Interviewer: What surface does this minibinder cover on its target, a head-tail adaptor protein from Hyphomicrobiales?

Designer: A largely hydrophobic patch formed by a helical stretch and neighbouring strands, with loops and charged groups at its edges. All structures and binding changes here are a computer model's predictions, not measurements.

Interviewer: The target sequence is: MSGPLLTGQIAKAIYAGFKGKLLTGQLRQQSAGGLDEYGDPTPGTVTLSPMQGFTDEYDDAYRARAGIPETDLIVNIFAQSLPAGIRPGKDDKAQFLGQWYQIRAVKTDPATALWTCQAFRIEAPAP

The starting binder is: DDDDDDNSERIYELLSFVRRIIFRLESKLKDADDDDDDDDDEYYKKYKNILKSAKEIYKELKYLQKTGEIDEELLKSILRIVKFLLRLMQ

Backbone model:
């Protein structure tokens, strides 16, 4: 019974109240491309994962101290809303309420309650 | 030790904040019951879901307070979620 049982309980409790479509979005990930037999580039595979989350703004004092560009905001993703084994990474894209964001950096907490992403607004990526 | 005292104060303040949110949500849900329920299904579901989250968060915060298993980054994540709940209620 070692490890952070409490952190799992906190993540579960937080997510339990958001089950459903209240904050529905999606995470778009694209694998690295490869080369065909002629050495020409091939595109990577696109994976879309449903998830739940919400956006927020950085505090102005923190923006100044940490050098956060004015274009960037916080994209919080409920870790338990993602399919097993799926986690956001740099350059992945997230969508909520029709707005797309590209992820620049990802942080989390010991409970892995939220993937807290520094991100910026983009136009919808190609299908 | 100072970090422990800071986290204890932060969790106490967060408990108080969540308690106030729960009170407001219970009041809103009571008002919805007084209205025509057919017209308010989406409204009722929204606040009921938020209330469920707030109650679970409150229970876990009480557990963290009791055990002393408090981490600053975890409290930051919880605060982000509580602020989001407040925005949904507006």
């Amino acid at each position: 019974m070692s490890g952070p049982l409490l952190t799992g309980q906190i993540a579960k409790a937080i997510y339990a109240g958001f089950k459903g479509k209240l904050l529905t979005g999606q995470l778009r990930q694209q694998s690295a491309g490869g080369l065909d037999e002629y050495g020409d580039p091939t595109p990577g595979t696109v994976t879309l994962s449903p998830m739940q989350g919400f956006t927020d703004e950085y505090d102005d004092a923190y923006r100044a101290r940490a050098g956060i560009p004015e274009t960037d905001l916080i994209v919080n993703i409920f870790a338990q809303s993602l399919p097993a084994g799926i986690r956001p990474g740099k350059d992945d894209k997230a969508q909520f309420l029709g707005q797309w964001y590209q992820i620049r950096a990802v942080k989390t907490d010991p409970a892995t309650a939220l993937w807290t992403c520094q991100a910026f607004r983009i136009e919808a990526p190609a299908p | 030790d100072d970090d422990d005292d800071d986290n204890s104060e932060r969790i106490y303040e967060l408990l108080s904040f969540v308690r106030r949110i729960i009170f407001r949500l219970e009041s809103k849900l009571k008002d919805a019951d007084d209205d025509d329920d057919d017209d308010d299904d989406e409204y009722y579901k929204k606040y009921k879901n938020i209330l469920k989250s707030a109650k679970e968060i409150y229970k876990e915060l009480k557990y963290l307070q009791k055990t002393g298993e408090i981490d600053e980054e975890l409290l930051k994540s919880i605060l982000r979620i509580v602020k989001f709940l407040l925005r949904l209620m507006q």

Each variant is compared with the best design so far, the reference. First comes K66R, at a lysine in the binder's second helix with no steady target contact. Does it impair binding?

Designer: No, predicted binding is left about intact. Arginine keeps the positive charge and finds no lasting partner either. The starting design remains the reference.

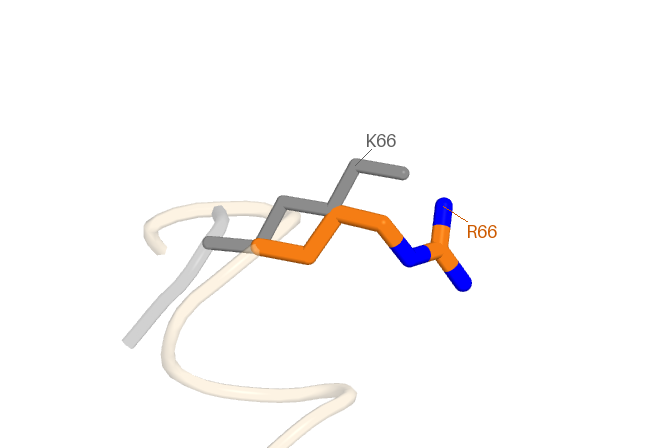
K66R, with no target residue near enough to draw; close-ups show old side chains in gray, new ones in orange and target residues in blue. Each close-up shows one of several predicted models, with close polar atoms joined by dashes; some don't hold up in repeat predictions, and the text doesn't count them.

Interviewer: Phe84, in the binder's third helix, rests against the target's Phe18, Leu23 and Phe54. Would an F84A variant lose grip?

Designer: Yes, its predicted grip loosens greatly, and the model cannot place it reliably. Alanine is probably too short to cover the hydrophobic surface that the ring does.

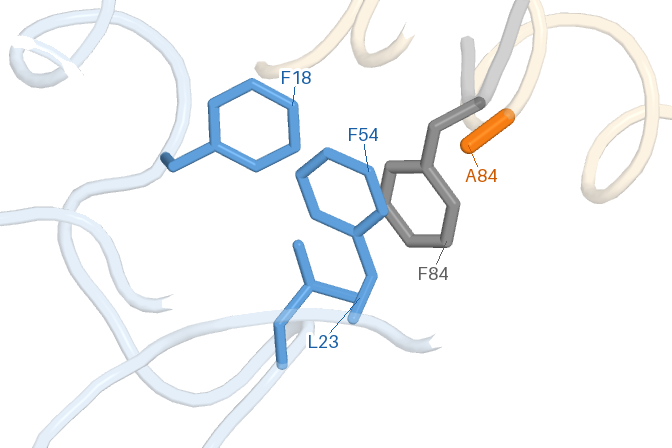
F84A overlaid on the reference pose, with target Phe18, Leu23 and Phe54.

Interviewer: Binder Leu74, early in the third helix, grazes target Ile10, Asp109, Pro110 and Ala111. How does L74P compare?

Designer: It is predicted to bind far more weakly, with no dependable pose. Proline lacks the backbone NH that helices use for hydrogen bonding, so it may distort this one as well as removing leucine's light contacts.

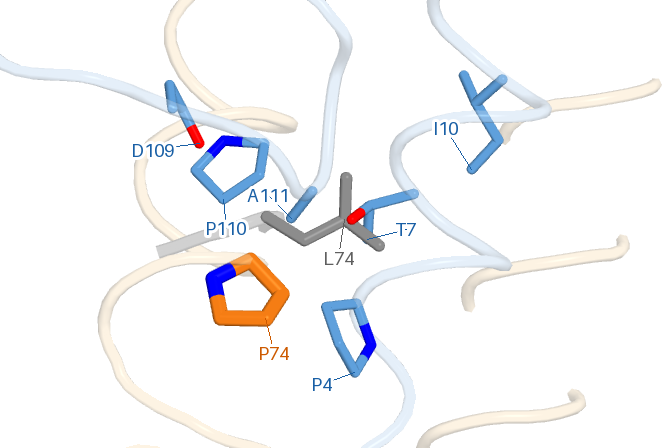
L74P near target Ile10, Asp109, Pro110 and Ala111.

Interviewer: A turn along, binder Ser77 sits against target Asp109 and hydrogen-bonds to it. Does S77K impair binding?

Designer: Yes, predicted binding is badly impaired, and the placement becomes uncertain. Lysine might seem a natural partner for aspartate, but a site that suits a short hydroxyl may have no room for it.

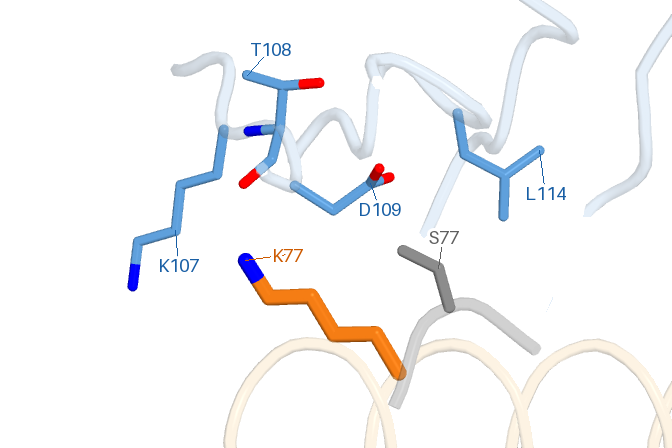
S77K overlaid on the reference pose, with target Lys107, Asp109 and Leu114.

Interviewer: Binder Arg80 leans on target Leu114, while binder Ile81 nestles among target Ile14, Phe18, Phe54, Phe78 and Leu114. Would R80W with I81Y lose grip?

Designer: Yes, much of it, the model predicts, and no clear pose emerges. Position 81 is already closely surrounded, so two new aromatic side chains could overcrowd the interface. I can't separate their effects.

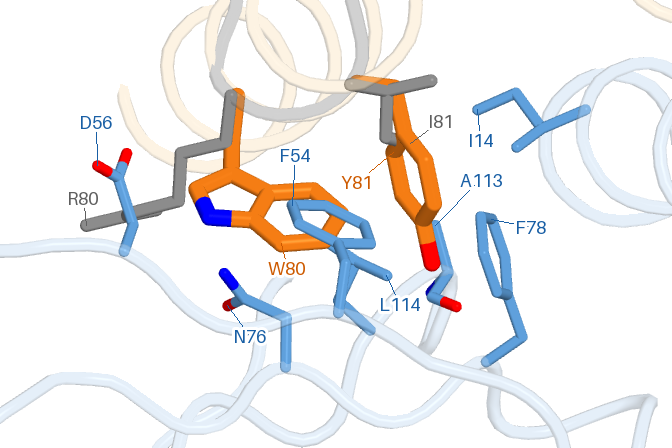
R80W and I81Y overlaid on the reference pose, with target Ile14, Phe54, Phe78 and Leu114.

Interviewer: Back to the binder's Ser77 and its hydrogen bond with target Asp109. Describe how S77V binds.

Designer: More weakly than the reference, in the prediction, and its position is unresolved. Valine is fairly small but has no hydroxyl, which suggests that polarity matters here along with size.

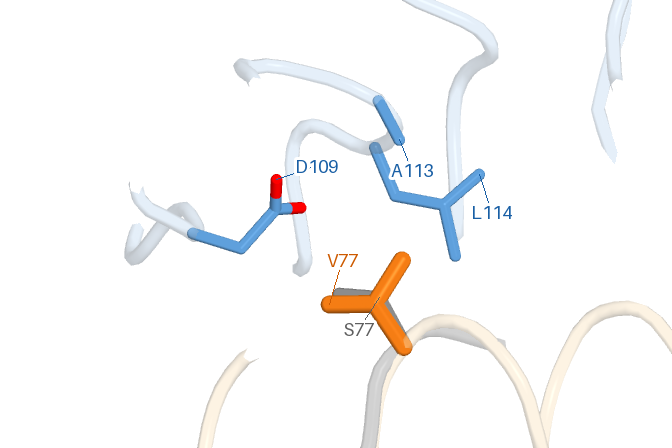
S77V overlaid on the reference pose, with target Asp109, Ala113 and Leu114.

Interviewer: Glu60, in the binder's second helix, lies against target Ile10. Does E60V impair binding?

Designer: No, it greatly improves predicted binding and becomes the reference. Val60 settles against target Ile14, although the contacts of binder Glu56 with target Ala13 and binder Ile81 with target Ile14 fade. The likely benefit is that a compact hydrophobic group replaces a charge beside a nonpolar face of the target's helix.

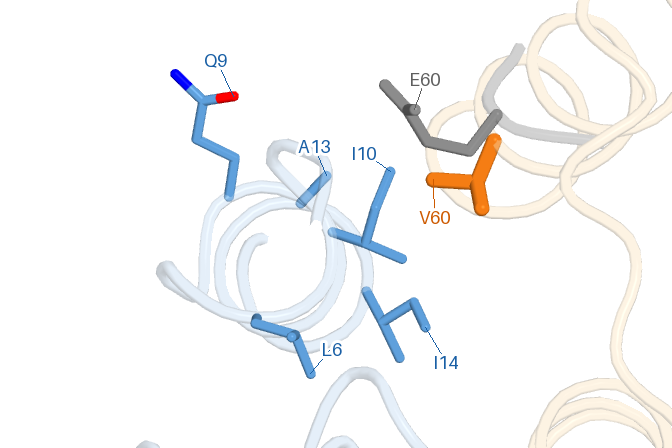
E60V with target Ile10, Ala13 and Ile14.

Interviewer: In this reference, binder Ser77 bonds to target Asp109 and also meets Leu114, and binder Phe84 still covers target Phe18, Leu23 and Phe54. Would S77T with F84G lose grip?

Designer: Yes, the modelled grip loosens sharply. Thr77 preserves serine's contacts, hydrogen bond included, but Gly84 makes no steady contact. Binder Glu73 and Leu74 also slip off the target loop around Asp109. The missing ring is the natural suspect, given F84A, though threonine may contribute.

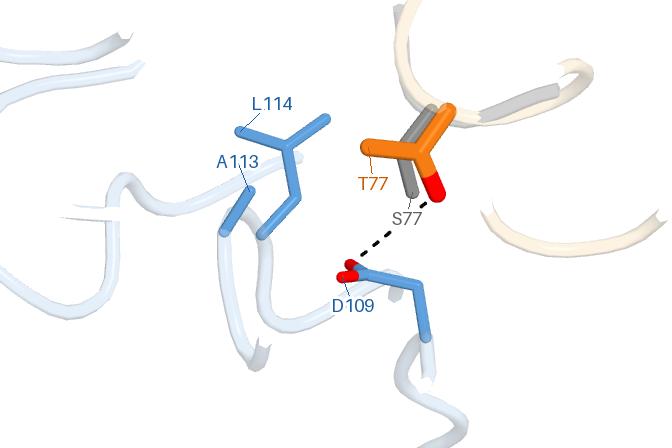
S77T with target Asp109, Ala113 and Leu114.

Interviewer: Binder Glu56 now only brushes target Ala13 and Ala16, and binder Arg80 lies across target Phe54 and Leu114. How does E56I with R80K compare?

Designer: It is expected to bind far more weakly, and the model finds no convincing arrangement. Lysine keeps the charge but lacks arginine's flat guanidinium group, which can lie against nonpolar surfaces. Branched isoleucine could also fit poorly at 56.

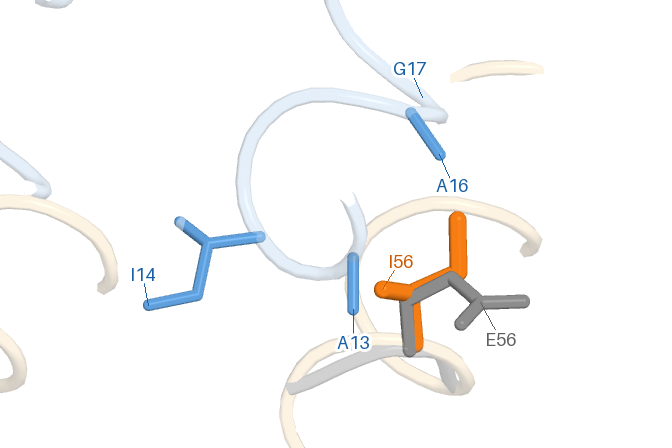
E56I overlaid on the reference pose, with target Ala13, Ala16 and Gly17.

Interviewer: Asn49, in the binder's second helix, skims target Gly17 and Lys21. Does N49D impair binding?

Designer: No, computed binding is essentially unchanged, so the reference stays. Asp49 just grazes target Gly17 and forms no salt bridge with Lys21. A nearby opposite charge apparently isn't enough.

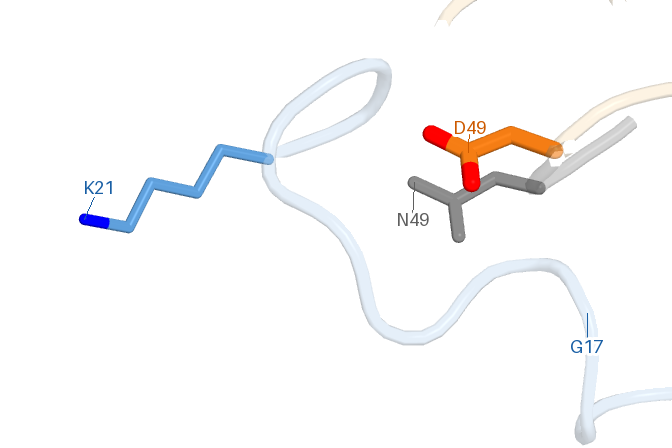
N49D with target Gly17 and Lys21.

Interviewer: Binder Leu74 now rests on target Asp109 and Ala111, and binder Leu88 on target Leu22. Would L74H with L88F lose grip?

Designer: Yes, a large loss is predicted, with no trustworthy pose. Each leucine gives way to a rigid ring, a more polar one at 74. Either could disturb the fit at its end of the third helix.

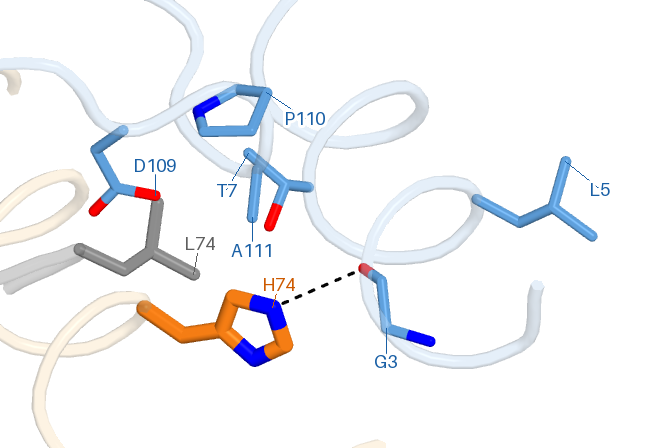
L74H near target Asp109, Pro110 and Ala111.

Interviewer: Next, D2S changes a binder loop residue with no steady target contact, and F84G removes the ring from target Phe18, Leu23 and Phe54. Describe how that variant binds.

Designer: Predicted binding is weaker than the reference's. Ser2 stays clear of the target, and Gly84 only skims target Phe54. Binder Leu88 gains contact with target Leu23, perhaps a partial compensation. Both glycine variants fit the idea that the ring matters, though neither isolates it.

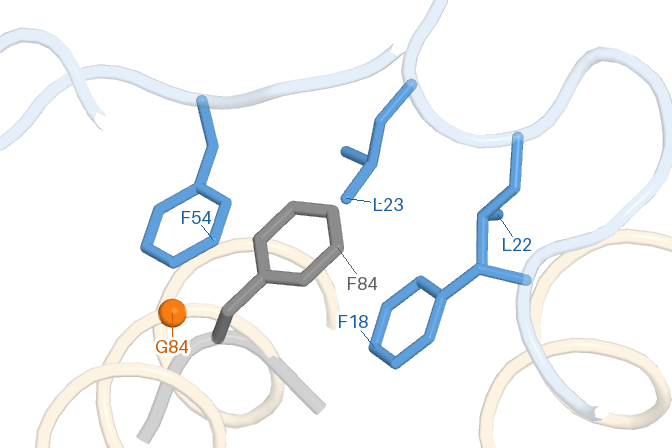
F84G with target Phe18, Leu22, Leu23 and Phe54.

Interviewer: What about S77L, at the binder serine that touches target Leu114 and hydrogen-bonds to Asp109? Does it impair binding?

Designer: Yes, severely in the prediction, leaving the pose in doubt. Leucine adds bulk and cannot make that bond. Of the replacements at 77, only threonine, which is small and has a hydroxyl, retains it in a modelled complex.

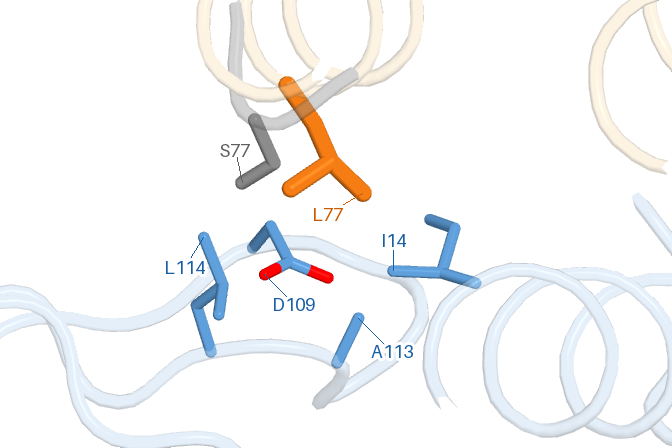
S77L with target Ile14, Asp109, Ala113 and Leu114.

Interviewer: E56M with R80L revisits the binder glutamate that brushes target Ala13 and Ala16, and the arginine over target Phe54 and Leu114. Would that variant lose grip?

Designer: Yes, its expected grip is far looser, and it has no settled placement. Extra hydrophobicity alone doesn't seem to help. Every variant replacing Arg80 fares much worse, but each carries a second change, so arginine's importance remains an inference.

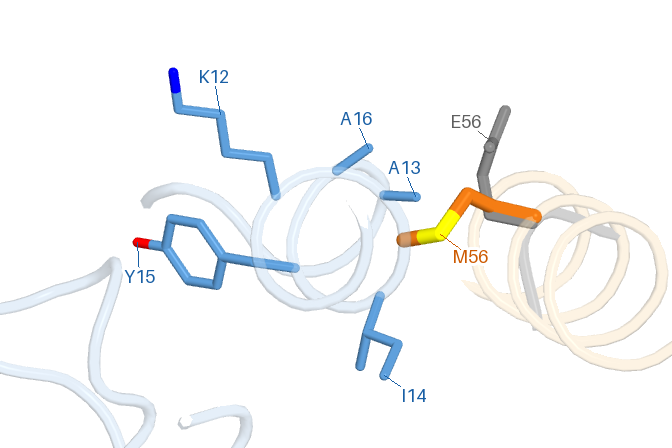
E56M overlaid on the reference pose, with target Ala13, Ile14 and Ala16.

Interviewer: Binder Lys52 lies against target Gly17. Binder Ser53 hydrogen-bonds to that glycine's backbone and touches both it and target Phe18. How does K52S with S53G compare?

Designer: It is predicted to bind more tightly, and both changes carry forward. Ser52 hydrogen-bonds to target Lys21, and Gly53 makes a backbone-to-backbone bond with target Gly17. Binder Asn49 gains a bond to the backbone of target Lys21, and binder Val60 reaches target Ala13. Smaller residues may let the helices approach more closely, and losing Lys52 may ease repulsion from target Lys21. The credit belongs to the pair.

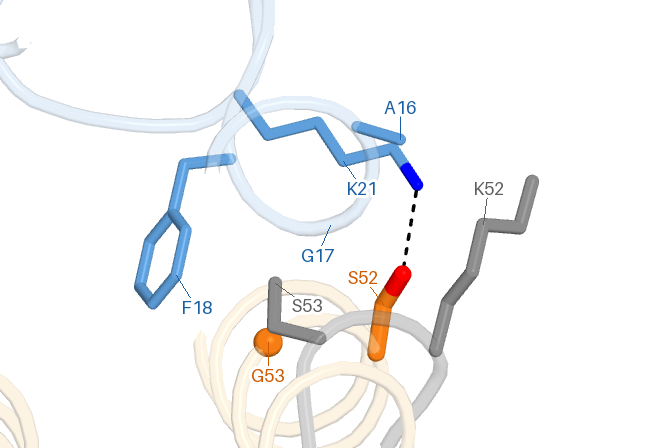
K52S and S53G with target Ala16, Gly17, Phe18 and Lys21.

Interviewer: In the new reference, binder Lys83 makes glancing contact with target Asp56, and binder Phe84 rests on target Phe54. Does K83Y with F84I impair binding?

Designer: Yes, predicted binding drops steeply, and no reliable pose is found. Isoleucine is hydrophobic but may not stand in for a flat ring, while tyrosine removes a positive charge near the target's aspartate. Either or both could be responsible.

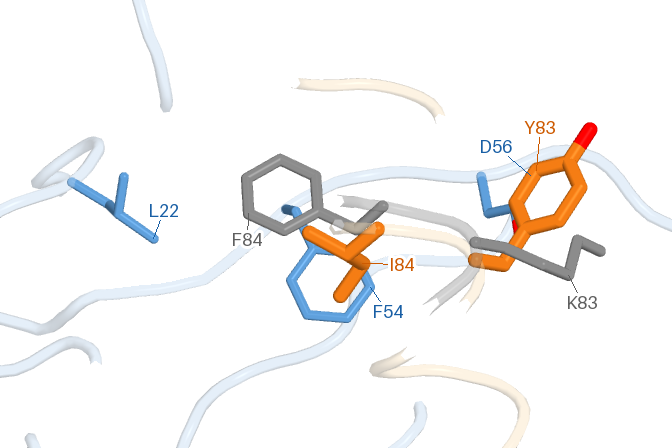
K83Y and F84I overlaid on the reference pose, with target Leu22, Phe54 and Asp56.

Interviewer: Binder Glu56 now sits against target Ala13, Ala16 and Gly17, while binder Glu72 has no steady target contact. Would E56S with E72R lose grip?

Designer: No, its predicted grip tightens, and it becomes the reference. Ser56 hydrogen-bonds to the backbone of target Gly17. Binder Ser52 now fits against target Gly17 and Lys21, and binder Phe84 reaches target Leu22. A short polar group plausibly suits this close approach better than the isoleucine or methionine in earlier paired changes. Arg72 finds no partner, but the charge reversal could still contribute.

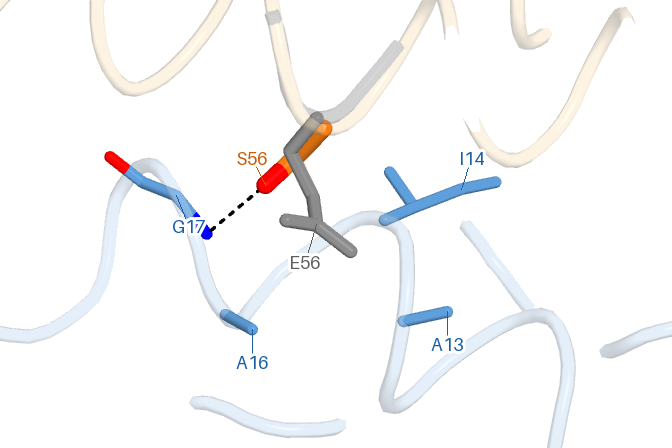
E56S with target Ala13, Ile14, Ala16 and Gly17.

Interviewer: Which design comes out best overall?

Designer: That last one, carrying K52S, S53G, E56S, E60V and E72R. It is predicted to bind far better than the start, with a confidently modelled interface. Its sequence is: DDDDDDNSERIYELLSFVRRIIFRLESKLKDADDDDDDDDDEYYKKYKNILSGAKSIYKVLKYLQKTGEIDRELLKSILRIVKFLLRLMQ

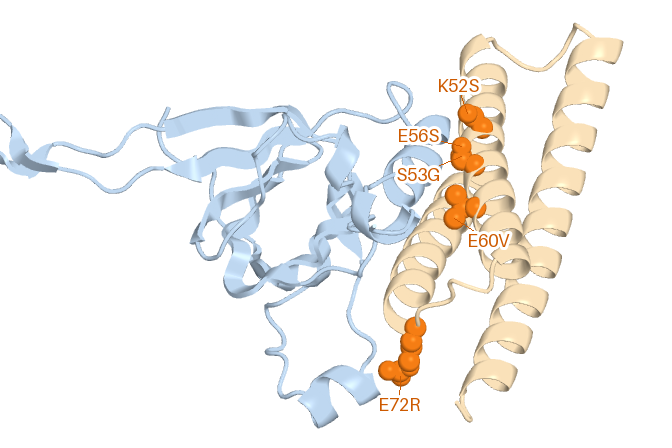
The final complex, with the target pale blue, the binder pale orange and side chains that differ from the start as orange spheres.

Interviewer: So what does this target want from a binder?

Designer: The predictions favor a hydrophobic center: binder Ile57, Ile81, Phe84 and Leu85 over the patch formed by target Ile14, Phe18, Leu22, Phe54, Phe78 and Leu114. Beside it, they favor compact, nonpolar valine at binder position 60, facing target Ala13 and Ile14. Near target Gly17 and Lys21, they favor small residues that can hydrogen-bond, namely binder Ser52, Gly53 and Ser56, though these appear only in paired changes.

Along the third helix, they favor a small hydroxyl at 77 for target Asp109 and, less certainly, keeping Leu74 and Arg80. Binder Arg87 forms a salt bridge with target Asp56 and bonds to the backbone of Thr55, but no variant tests it. The things to avoid, by these predictions, are losing the ring at 84, proline at 74, long or hydrophobic side chains at 77, and added aromatic bulk at 80 and 81 together.